The target is Cx9C motif-containing protein 4, a mitochondrial protein from Sporidiobolaceae, with the sequence: MPVSSDPPCHPEACAIQTCLMNKGYQEERCVAHILKLYECCATLYQQRGDGAEGGPSCPNPTVLRRKLEQMKGAAGKQ

The starting binder is an antibody Fv with the sequences: VH: QVQLQQSGAELVKPGASVKLSCKASGYIFVIYGMYWVKQRPGQGLEWIGEINPLFSKANFNEKFKSKATLTVDKSSSTAYMQLSSLTSEDSAVYYCTRPGSHGYWGQGTLVTVSA VL: DIQMTQSPASLSVSVGETVTITCRASENINDYLAWYQQKQGKSPQLLVYAASKLEDGVPSRFSGSGSGTQYSLKINSLQSEDFGSYYCQHVYGGLMTFGGGTKLEIK

Backbone model:
């Protein structure tokens, strides 16, 4: 469903916007929504290949990988 | 790393229009609103408007509703602001900003309206 | 429409003093308030977000406090690099409002 949306992952992008607007743009309070978007985008590239267009809602595969690592690192801060 | 890179300084005549750009990188452009702010020399910060890049829908401070037009190009992650019917009161530095936990700002674009 | 009233408008103080800048909102803004420092010719830089959370890399002599309609930025043991302008900012629901600003001058 989300990867088949037009544009792909559009519902996940909408959910993030709603969260940010309702939480004063405090990203740390919206991490679950941000992760769901990144997971949707990762699934898109897995299914369609790294050369596929991710649309306006998805970063390119290199940026996506970096963002996912950053979010995992932040969650595991020592 | 998040960056907001703004276009260069503008020298324009009264009555003309100018279009300023703000290129975003390091984040997913469409999920954050892009805000524009005016600052005249020696004056405070004044919000102009916000554009939701996902829907290309703008929201304005009433003072600027007839002065500014906000657009985006999603494919280049670039926001634009056009200022019309320029007067000396429009001479200012204009910023794009993405608010939030880190509060990202562009470097500002100086617009000088001179006869 | 939310108005932000910031005071004082300007302040001249000596290095080592403690400074408090205040921002009053026309209605409850639920801690959705940020403090920015702006040095001459530079973009504003975030000091405090969510009323009281210090941005990474900001010296601990800065602190934010308050709730509801009343918020403050405190600078303990003022340093020479702290002069400049300070603004409170509220952002919610696609709207953004700034306080009128405080120009902090070092004697």
């Amino acid at each position: 469903m989300p990867v088949s949306s037009d544009p792909p992952c559009h519902p996940e992008a909408c959910a993030i916007q709603t969260c940010l607007m309702n939480k004063g743009y405090q990203e740390e309070r919206c991490v679950a929504h941000i992760l769901k978007l990144y997971e949707c985008c990762a699934t898109l590239y897995q299914q369609r290949g790294d050369g596929a267009e991710g649309g306006p809602s998805c970063p390119n595969p290199t940026v996506l990988r970096r963002k996912l690592e950053q979010m995992k690192g932040a969650a595991g801060k020592q | 790393q998040v960056q907001l890179q703004q276009s260069g300084a503008e020298l324009v005549k009264p009555g003309a229009s100018v279009k300023l750009s703000c290129k975003a990188s390091g984040y997913i452009f469409v999920i954050y609103g892009m805000y524009w702010v005016k600052q005249r020399p020696g004056q405070g910060l004044e919000w102009i408007g916000e554009i939701n890049p996902l829907f290309s829908k703008a929201n304005f401070n009433e003072k600027f509703k007839s002065k500014a037009t906000l657009t985006v190009d999603k494919s280049s992650s670039t926001a634009y602001m056009q200022l019309s019917s320029l007067t000396s009161e429009d001479s200012a530095v204009y910023y794009c900003t993405r608010p939030g936990s880190h509060g990202y700002w562009g470097q500002g674009t100086l617009v000088t309206v001179s006869a | 429409d939310i108005q932000m009233t910031q005071s004082p408008a300007s302040l001249s103080v000596s290095v080592g003093e403690t400074v408090t800048i205040t921002c009053r909102a026309s209605e409850n803004i639920n801690d959705y308030l940020a403090w920015y420092q702006q040095k001459q010719g530079k973009s504003p830089q975030l000091l405090v977000y969510a009323a009281s959370k210090l941005e990474d890399g900001v010296p601990s002599r800065f602190s934010g406090s308050g709730s509801g309609t009343q918020y403050s930025l405190k600078i303990n043991s003022l340093q020479s690099e702290d002069f400049g302008s300070y603004y409170c900012q509220h952002v919610y629901g696609g709207l953004m409002t700034f306080g009128g600003g405080t120009k902090l001058e070092i004697k």

Binder residues are marked HC for heavy chain or LC for light chain, and unmarked residues belong to the target. Numbering runs sequentially along each chain and follows no antibody scheme. All structures here are computer models, and all effects on binding are predicted from them, not measured.

The site centres on a helix bearing H10, A13, C14, Q17, M21 and N22. A loop from K23 to Q26 presents the aromatic Y25 and leads into another helix, which begins with the acidic E27 and E28. L37 and a separate loop, P56 to P59, complete the site. In the starting design, HC CDR-H1 and CDR-H2 cover the first helix, the LC meets the loop around Y25, and both chains reach Y25 itself and the acidic patch. Each variant is compared with its parent, the best design up to that point.

Provided HC Y35V + HC S101R are present, the binder's hold on the target is expected to loosen. In the parent, HC Y35 lies against Y25 and hydrogen-bonds to it, while HC S101 in CDR-H3 bonds to E28 and to the backbones of Y25 and E27. The variant yields no reliable bound structure. Valine may be too short to reach Y25, or arginine too bulky for a site so near the target backbone, but the two effects cannot be separated.

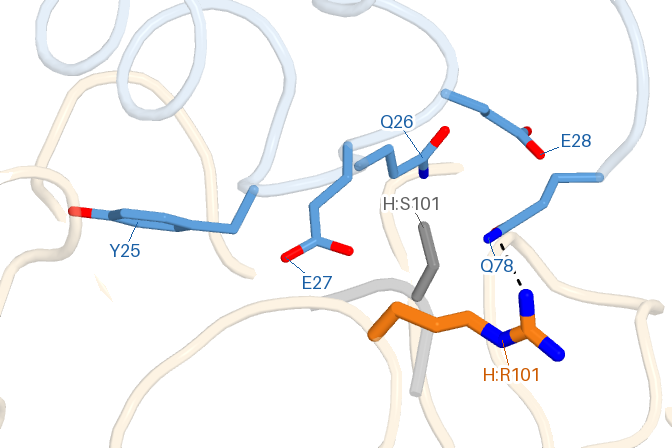
HC S101R is shown near Y25, Q26, E27 and E28, with the old side chain in gray, the new one in orange and target residues in blue. Here and below, any dashes link polar atoms that lie close in one sampled model; the description keeps to bonds found in a majority of the models.

For HC I28M + HC L54Q, the predicted binding outlook is neutral. In CDR-H1, HC I28 touches L37, Y38, S57 and P59, whereas methionine touches C58 and P59. In CDR-H2, HC L54 rests on H10, A13, C14 and Q17, whereas glutamine stays against H10 and hydrogen-bonds to H10 and S57. A backbone bond also appears between LC G93 and M21. New polar contacts seem to offset lost packing, and the parent is kept.

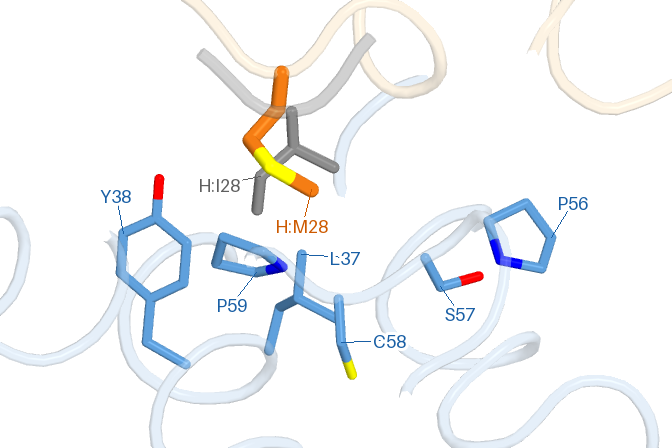
HC I28M is shown with L37, Y38 and the loop from P56 to P59.

By the model's account, HC Y27R + LC G93V is a loss for binding. HC Y27 in CDR-H1 has no lasting contact with the target, and LC G93 in CDR-L3 only grazes M21. These contacts do not explain the result, and the variant cannot be placed on the target with confidence.

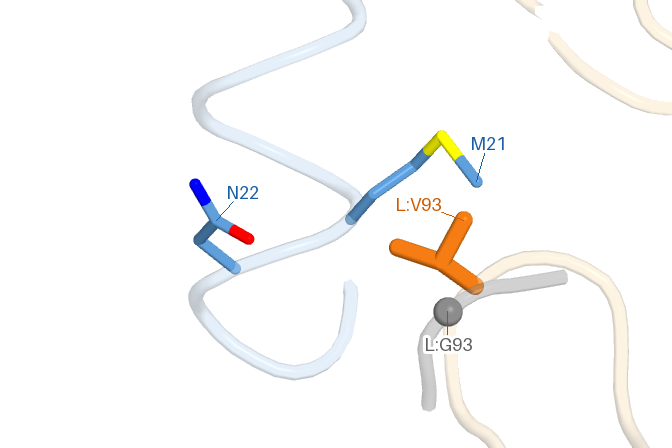
LC G93V is shown near M21 and N22, with the variant overlaid on the parent's pose.

In the LC V91A variant, the computed interaction is weakened. LC V91 in CDR-L3 sits against Y25, and alanine lacks its branching methyl groups. No dependable complex emerges, which suggests that the ring of Y25 needs this nonpolar support.

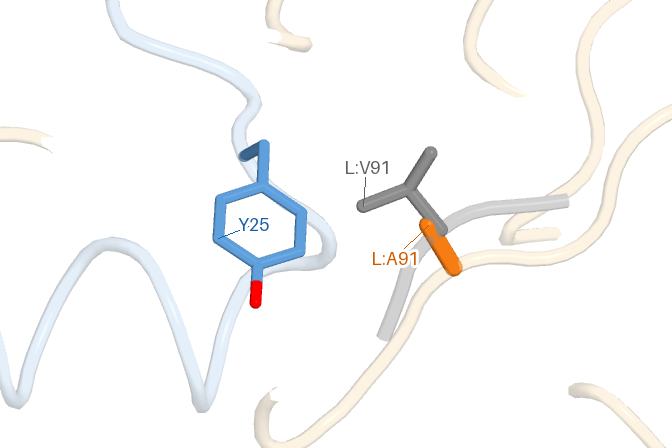
LC V91A is shown beside Y25.

Engagement of the target by the HC G100P + LC K53R variant is predicted to wane. In the parent, HC G100 in CDR-H3 brushes Y25, and LC K53 in CDR-L2 forms a salt bridge with E28. The variant's binding mode is uncertain. Proline may forbid a loop shape that glycine allows, and arginine may alter the geometry of the salt bridge, so either could be responsible.

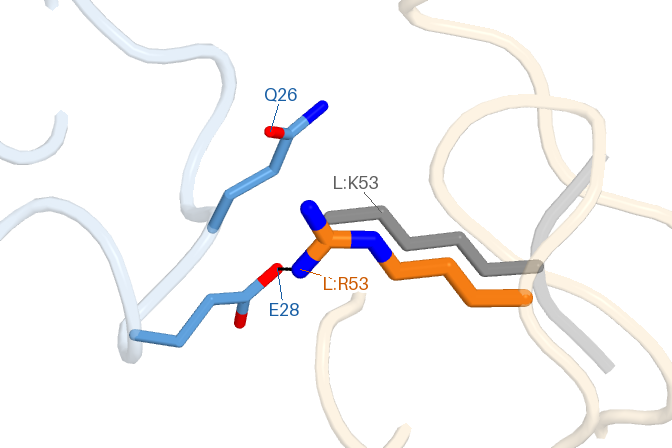
LC K53R is shown with Q26 and E28.

With HC I31N in place, the binder's hold is expected to tighten. The isoleucine, in CDR-H1, lies against the nonpolar A13, I16 and L37. Asparagine gives up that packing and hydrogen-bonds to S57, while LC G93 gains a backbone bond to M21. The amide suits the polar groups of the S57 loop, and the change in the other chain suggests that the whole Fv settles a little differently. This variant replaces the starting design as the parent.

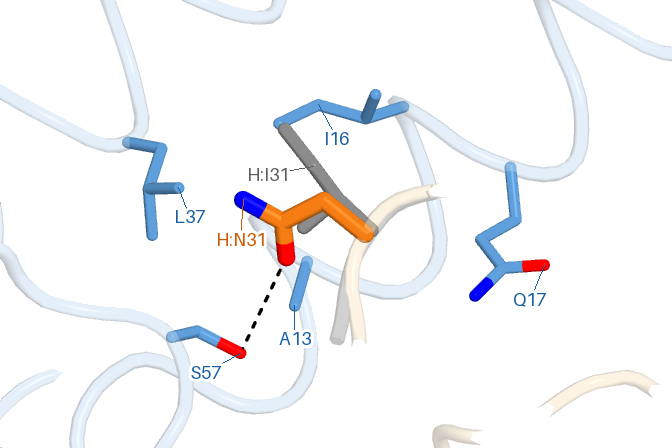
HC I31N is shown among A13, I16, Q17, L37 and S57.

For LC K53R alone, the predicted outlook is negative. The parent's lysine pairs with E28, but with arginine the complex is no longer well defined. Since the charge is unchanged, the longer reach and flat head of arginine may fit this parent less well.

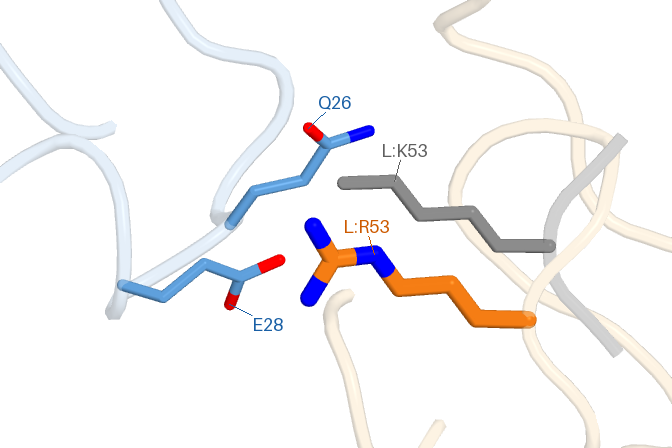
LC K53R is shown next to Q26 and E28.

As modelled, LC V91H is a large loss for binding. The compact valine against Y25 becomes a larger, more polar ring, and no trustworthy pose results. Taken with the alanine result, this suggests a closely fitted nonpolar space that tolerates little change of size in either direction.

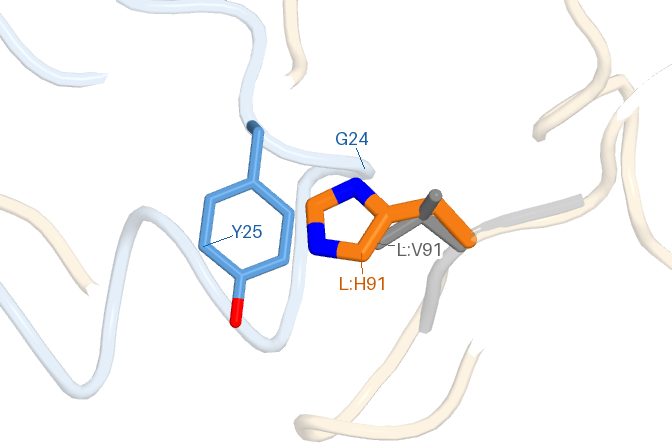
LC V91H is shown near G24 and Y25, with the variant overlaid on the parent's pose.

In the HC P99E + LC Y49F + LC Y92G variant, the predicted interaction is greatly weakened. In the parent, HC P99 in CDR-H3 lightly touches Y25, the framework residue LC Y49 lies against E28, and LC Y92 in CDR-L3 covers N22. The new contacts cannot be assigned reliably. Possible costs include a charge beside the Y25 ring, a missing hydroxyl near E28 and the loss of a whole side chain over N22.

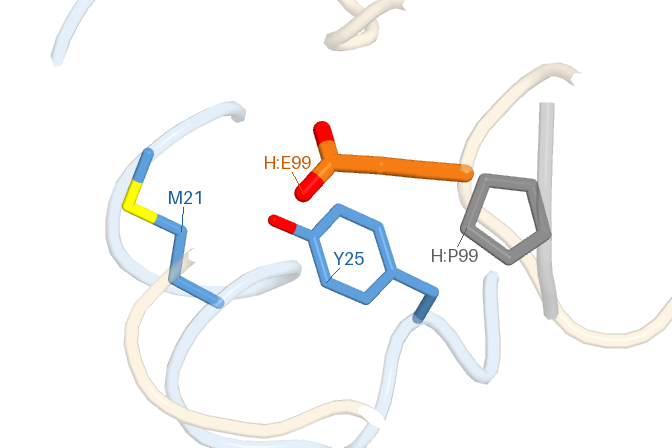
HC P99E is shown near M21 and Y25, with the variant overlaid on the parent's pose.

Modelled engagement by the single mutant LC Y92G wanes. Glycine has no side chain to lay against N22 and probably makes CDR-L3 more flexible, although the variant gives no clear structure in which to check this. The loss is smaller than in the triple mutant, which implies that HC P99E, LC Y49F or both add a cost there.

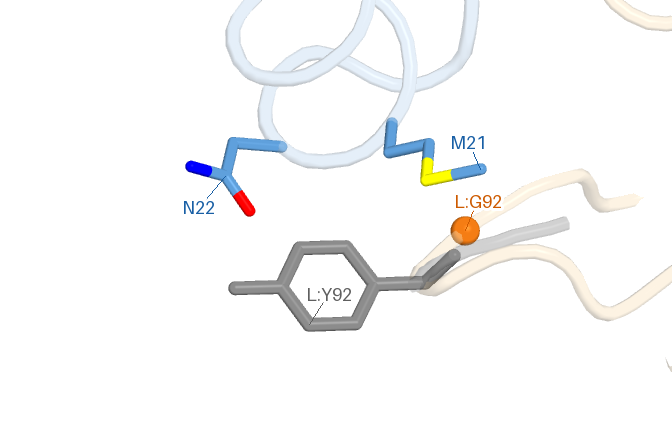
LC Y92G is shown with M21 and N22.

Provided HC Y35F + LC Y32F are present, the hold is expected to tighten greatly. Each mutation removes a hydroxyl and keeps the ring. HC F35 in CDR-H1 still rests on Y25 but no longer hydrogen-bonds to it, and LC F32 in CDR-L1 still covers K23 and G24 but loses its bond to the N22 backbone. Elsewhere, HC N52 gains packing against Q17, and HC K74 against P56. A hydroxyl must shed water to enter an interface, and one or both of these may not repay that cost. The pair is carried forward.

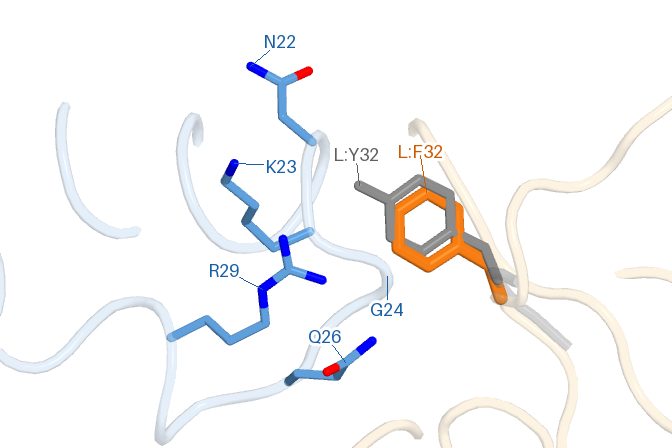
LC Y32F is shown with N22, K23, G24, Q26 and R29.

For HC F55E + HC S101D + LC N30D, the predicted outlook is positive. HC F55 in CDR-H2 lies on H10 and C14, which glutamate scarcely reaches. HC D101 loses the serine's backbone bond to Y25, but fits against Q26, E27 and E28 and hydrogen-bonds to the backbones of E27 and E28. LC position 30 in CDR-L1 makes no steady contact in either form. HC P99 closes on Y25 and LC Y49 gains packing and a hydrogen bond with E28, while HC K74 leaves P56.

An aspartate beside glutamates would ordinarily be repelled. However, the start of a helix exposes backbone NH groups that suit a carboxylate, and this may outweigh the repulsion. No variant isolates any of the three mutations, and all pass into the new parent.

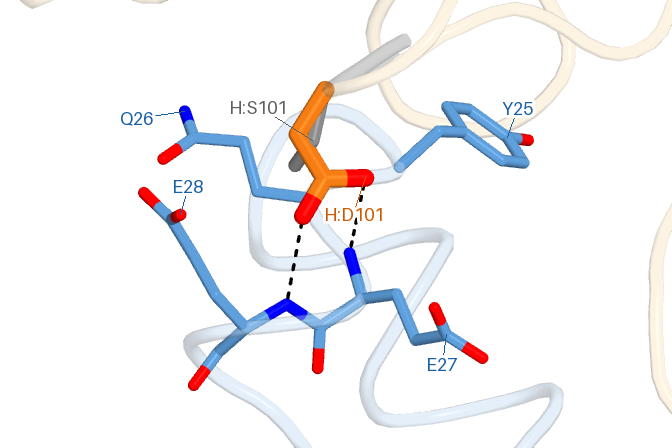
HC S101D is shown with Y25, Q26, E27 and E28.

By the model's account, LC G93V makes no real difference to binding. Valine keeps the backbone bond to M21 and adds side-chain contact with it, to no evident benefit, so glycine stays. This tolerance casts suspicion on HC Y27R for the earlier loss, although the parent has changed since then.

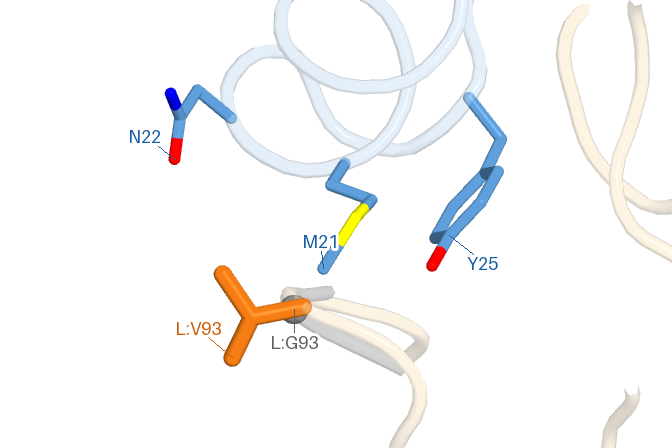
LC G93V is shown with M21, N22 and Y25.

In the LC K53R variant of this parent, the computed interaction is preserved. Arginine forms the salt bridge with E28 just as lysine does, and lysine is retained. The same mutation is unfavourable in an earlier parent, so the improved interface may be better able to absorb a small change in geometry.

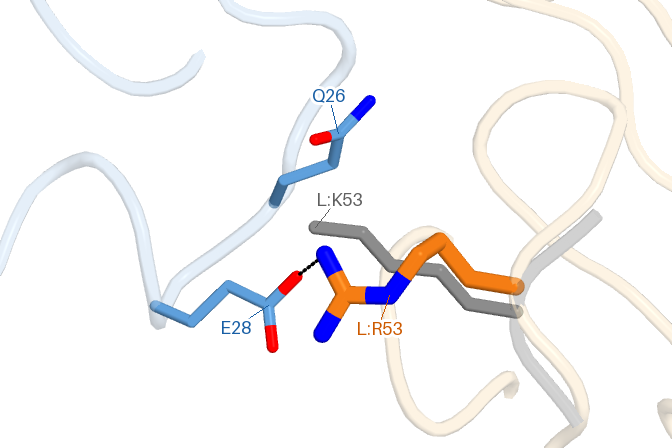
LC K53R is shown alongside Q26 and E28.

Engagement by the HC L54V + HC D101S + LC Y49R variant is predicted to wane. The shorter HC V54 keeps A13, C14 and Q17 but loses H10, and nearby HC N52 loses its hydrogen bond to Q17. HC S101 recovers its original bonds in place of the aspartate's contacts. LC R49 bonds to Q26 and forms a salt bridge with E28, where tyrosine offers packing and a hydrogen bond. Despite that bridge and added packing at C14, Y38 and P56, the variant is not kept. A poorer fit on the first helix or the loss of the aspartate may be the cause, but the arginine could also contribute.

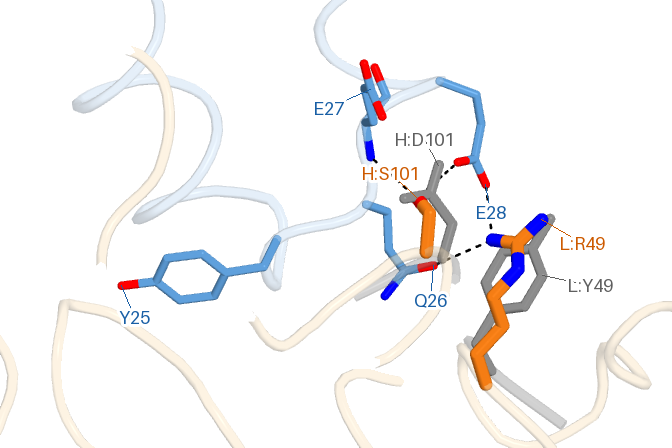
HC D101S and LC Y49R are shown with Y25, Q26, E27 and E28.

With the reversions HC F35Y + HC E55F in place, the hold is expected to loosen sharply. HC Y35 regains its hydrogen bond to Y25, and HC F55 again lies on H10 and C14. HC D101 gains a backbone bond to Y25 but loses packing with E28, and both HC N52 and HC L54 lose packing with Q17. The restored contacts seem to come at the expense of the fit around them. HC position 35 figures in both a large gain and a large loss, which points toward phenylalanine, although it is never changed alone.

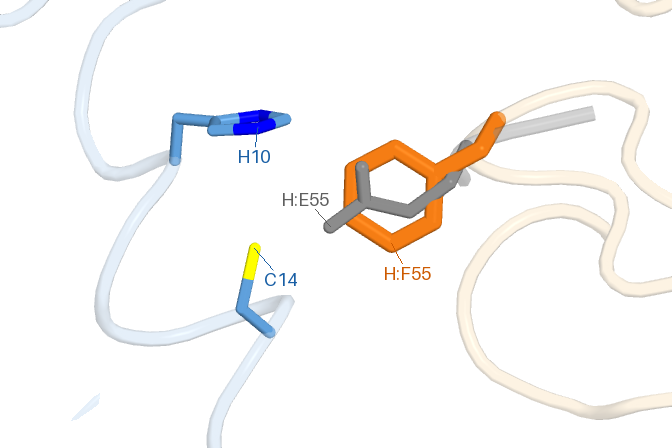
HC E55F is shown with H10 and C14.

For LC Y92R, the predicted outlook is neutral. Arginine only skims M21, N22 and Y25, in place of the tyrosine's firmer contact with N22, and LC Y49 picks up contact with Q26. Set beside the glycine result from an earlier parent, this suggests that having a side chain here matters more than having a ring. The parent is kept.

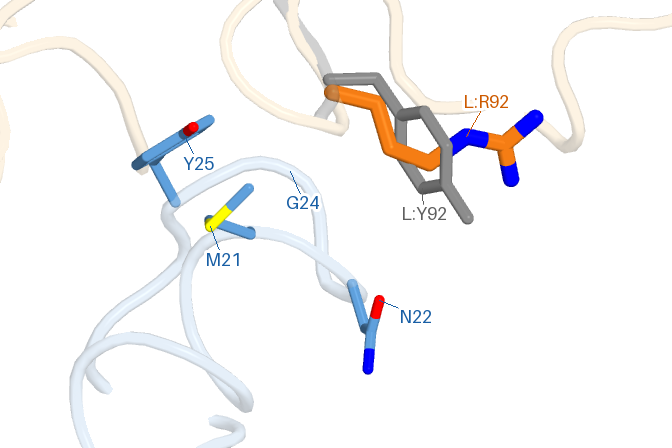
LC Y92R is shown with M21, N22, G24 and Y25.

The best design carries HC I31N + HC Y35F + HC F55E + HC S101D + LC N30D + LC Y32F. Its interface is modelled with confidence, and it is predicted to bind far better than the starting design.

Its sequences are: VH: QVQLQQSGAELVKPGASVKLSCKASGYIFVNYGMFWVKQRPGQGLEWIGEINPLESKANFNEKFKSKATLTVDKSSSTAYMQLSSLTSEDSAVYYCTRPGDHGYWGQGTLVTVSA VL: DIQMTQSPASLSVSVGETVTITCRASENIDDFLAWYQQKQGKSPQLLVYAASKLEDGVPSRFSGSGSGTQYSLKINSLQSEDFGSYYCQHVYGGLMTFGGGTKLEIK

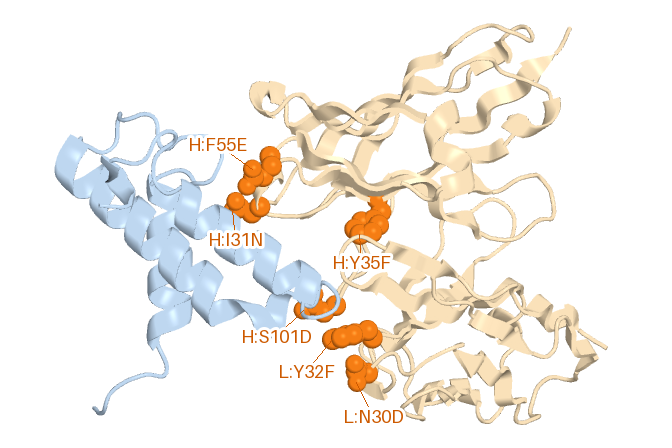
The final complex is shown with the target in pale blue, the binder in pale orange and the side chains that differ from the start as orange spheres.

Against this target, the predictions favour a close, nonpolar setting for Y25, built from HC F35, HC P99 and LC V91, with LC F32 over K23 and G24. Phenylalanine is preferred to tyrosine at HC 35 and LC 32, taken as a pair. At the acidic patch, the best model places positive side chains at HC R98 and LC K53, hydrogen-bonding tyrosines at HC Y32 and LC Y49, and a short acceptor, HC D101, against the backbone of E27 and E28. Along the first helix, HC L54 supplies nonpolar packing and HC N52 bonds to Q17, with glutamate beside them at HC 55. At HC 31, a small amide that reaches S57 is favoured over isoleucine.

The predictions argue against shrinking LC V91 or replacing it with a polar ring, against glycine at LC 92, and against restoring HC Y35 and HC F55 together. The CDR-H3 mutations HC P99E, HC G100P and HC S101R also warrant caution, though each appears only in combination. Throughout, an added hydrogen bond or salt bridge is no assurance of stronger predicted binding, and it has to be judged along with the fit of its neighbours.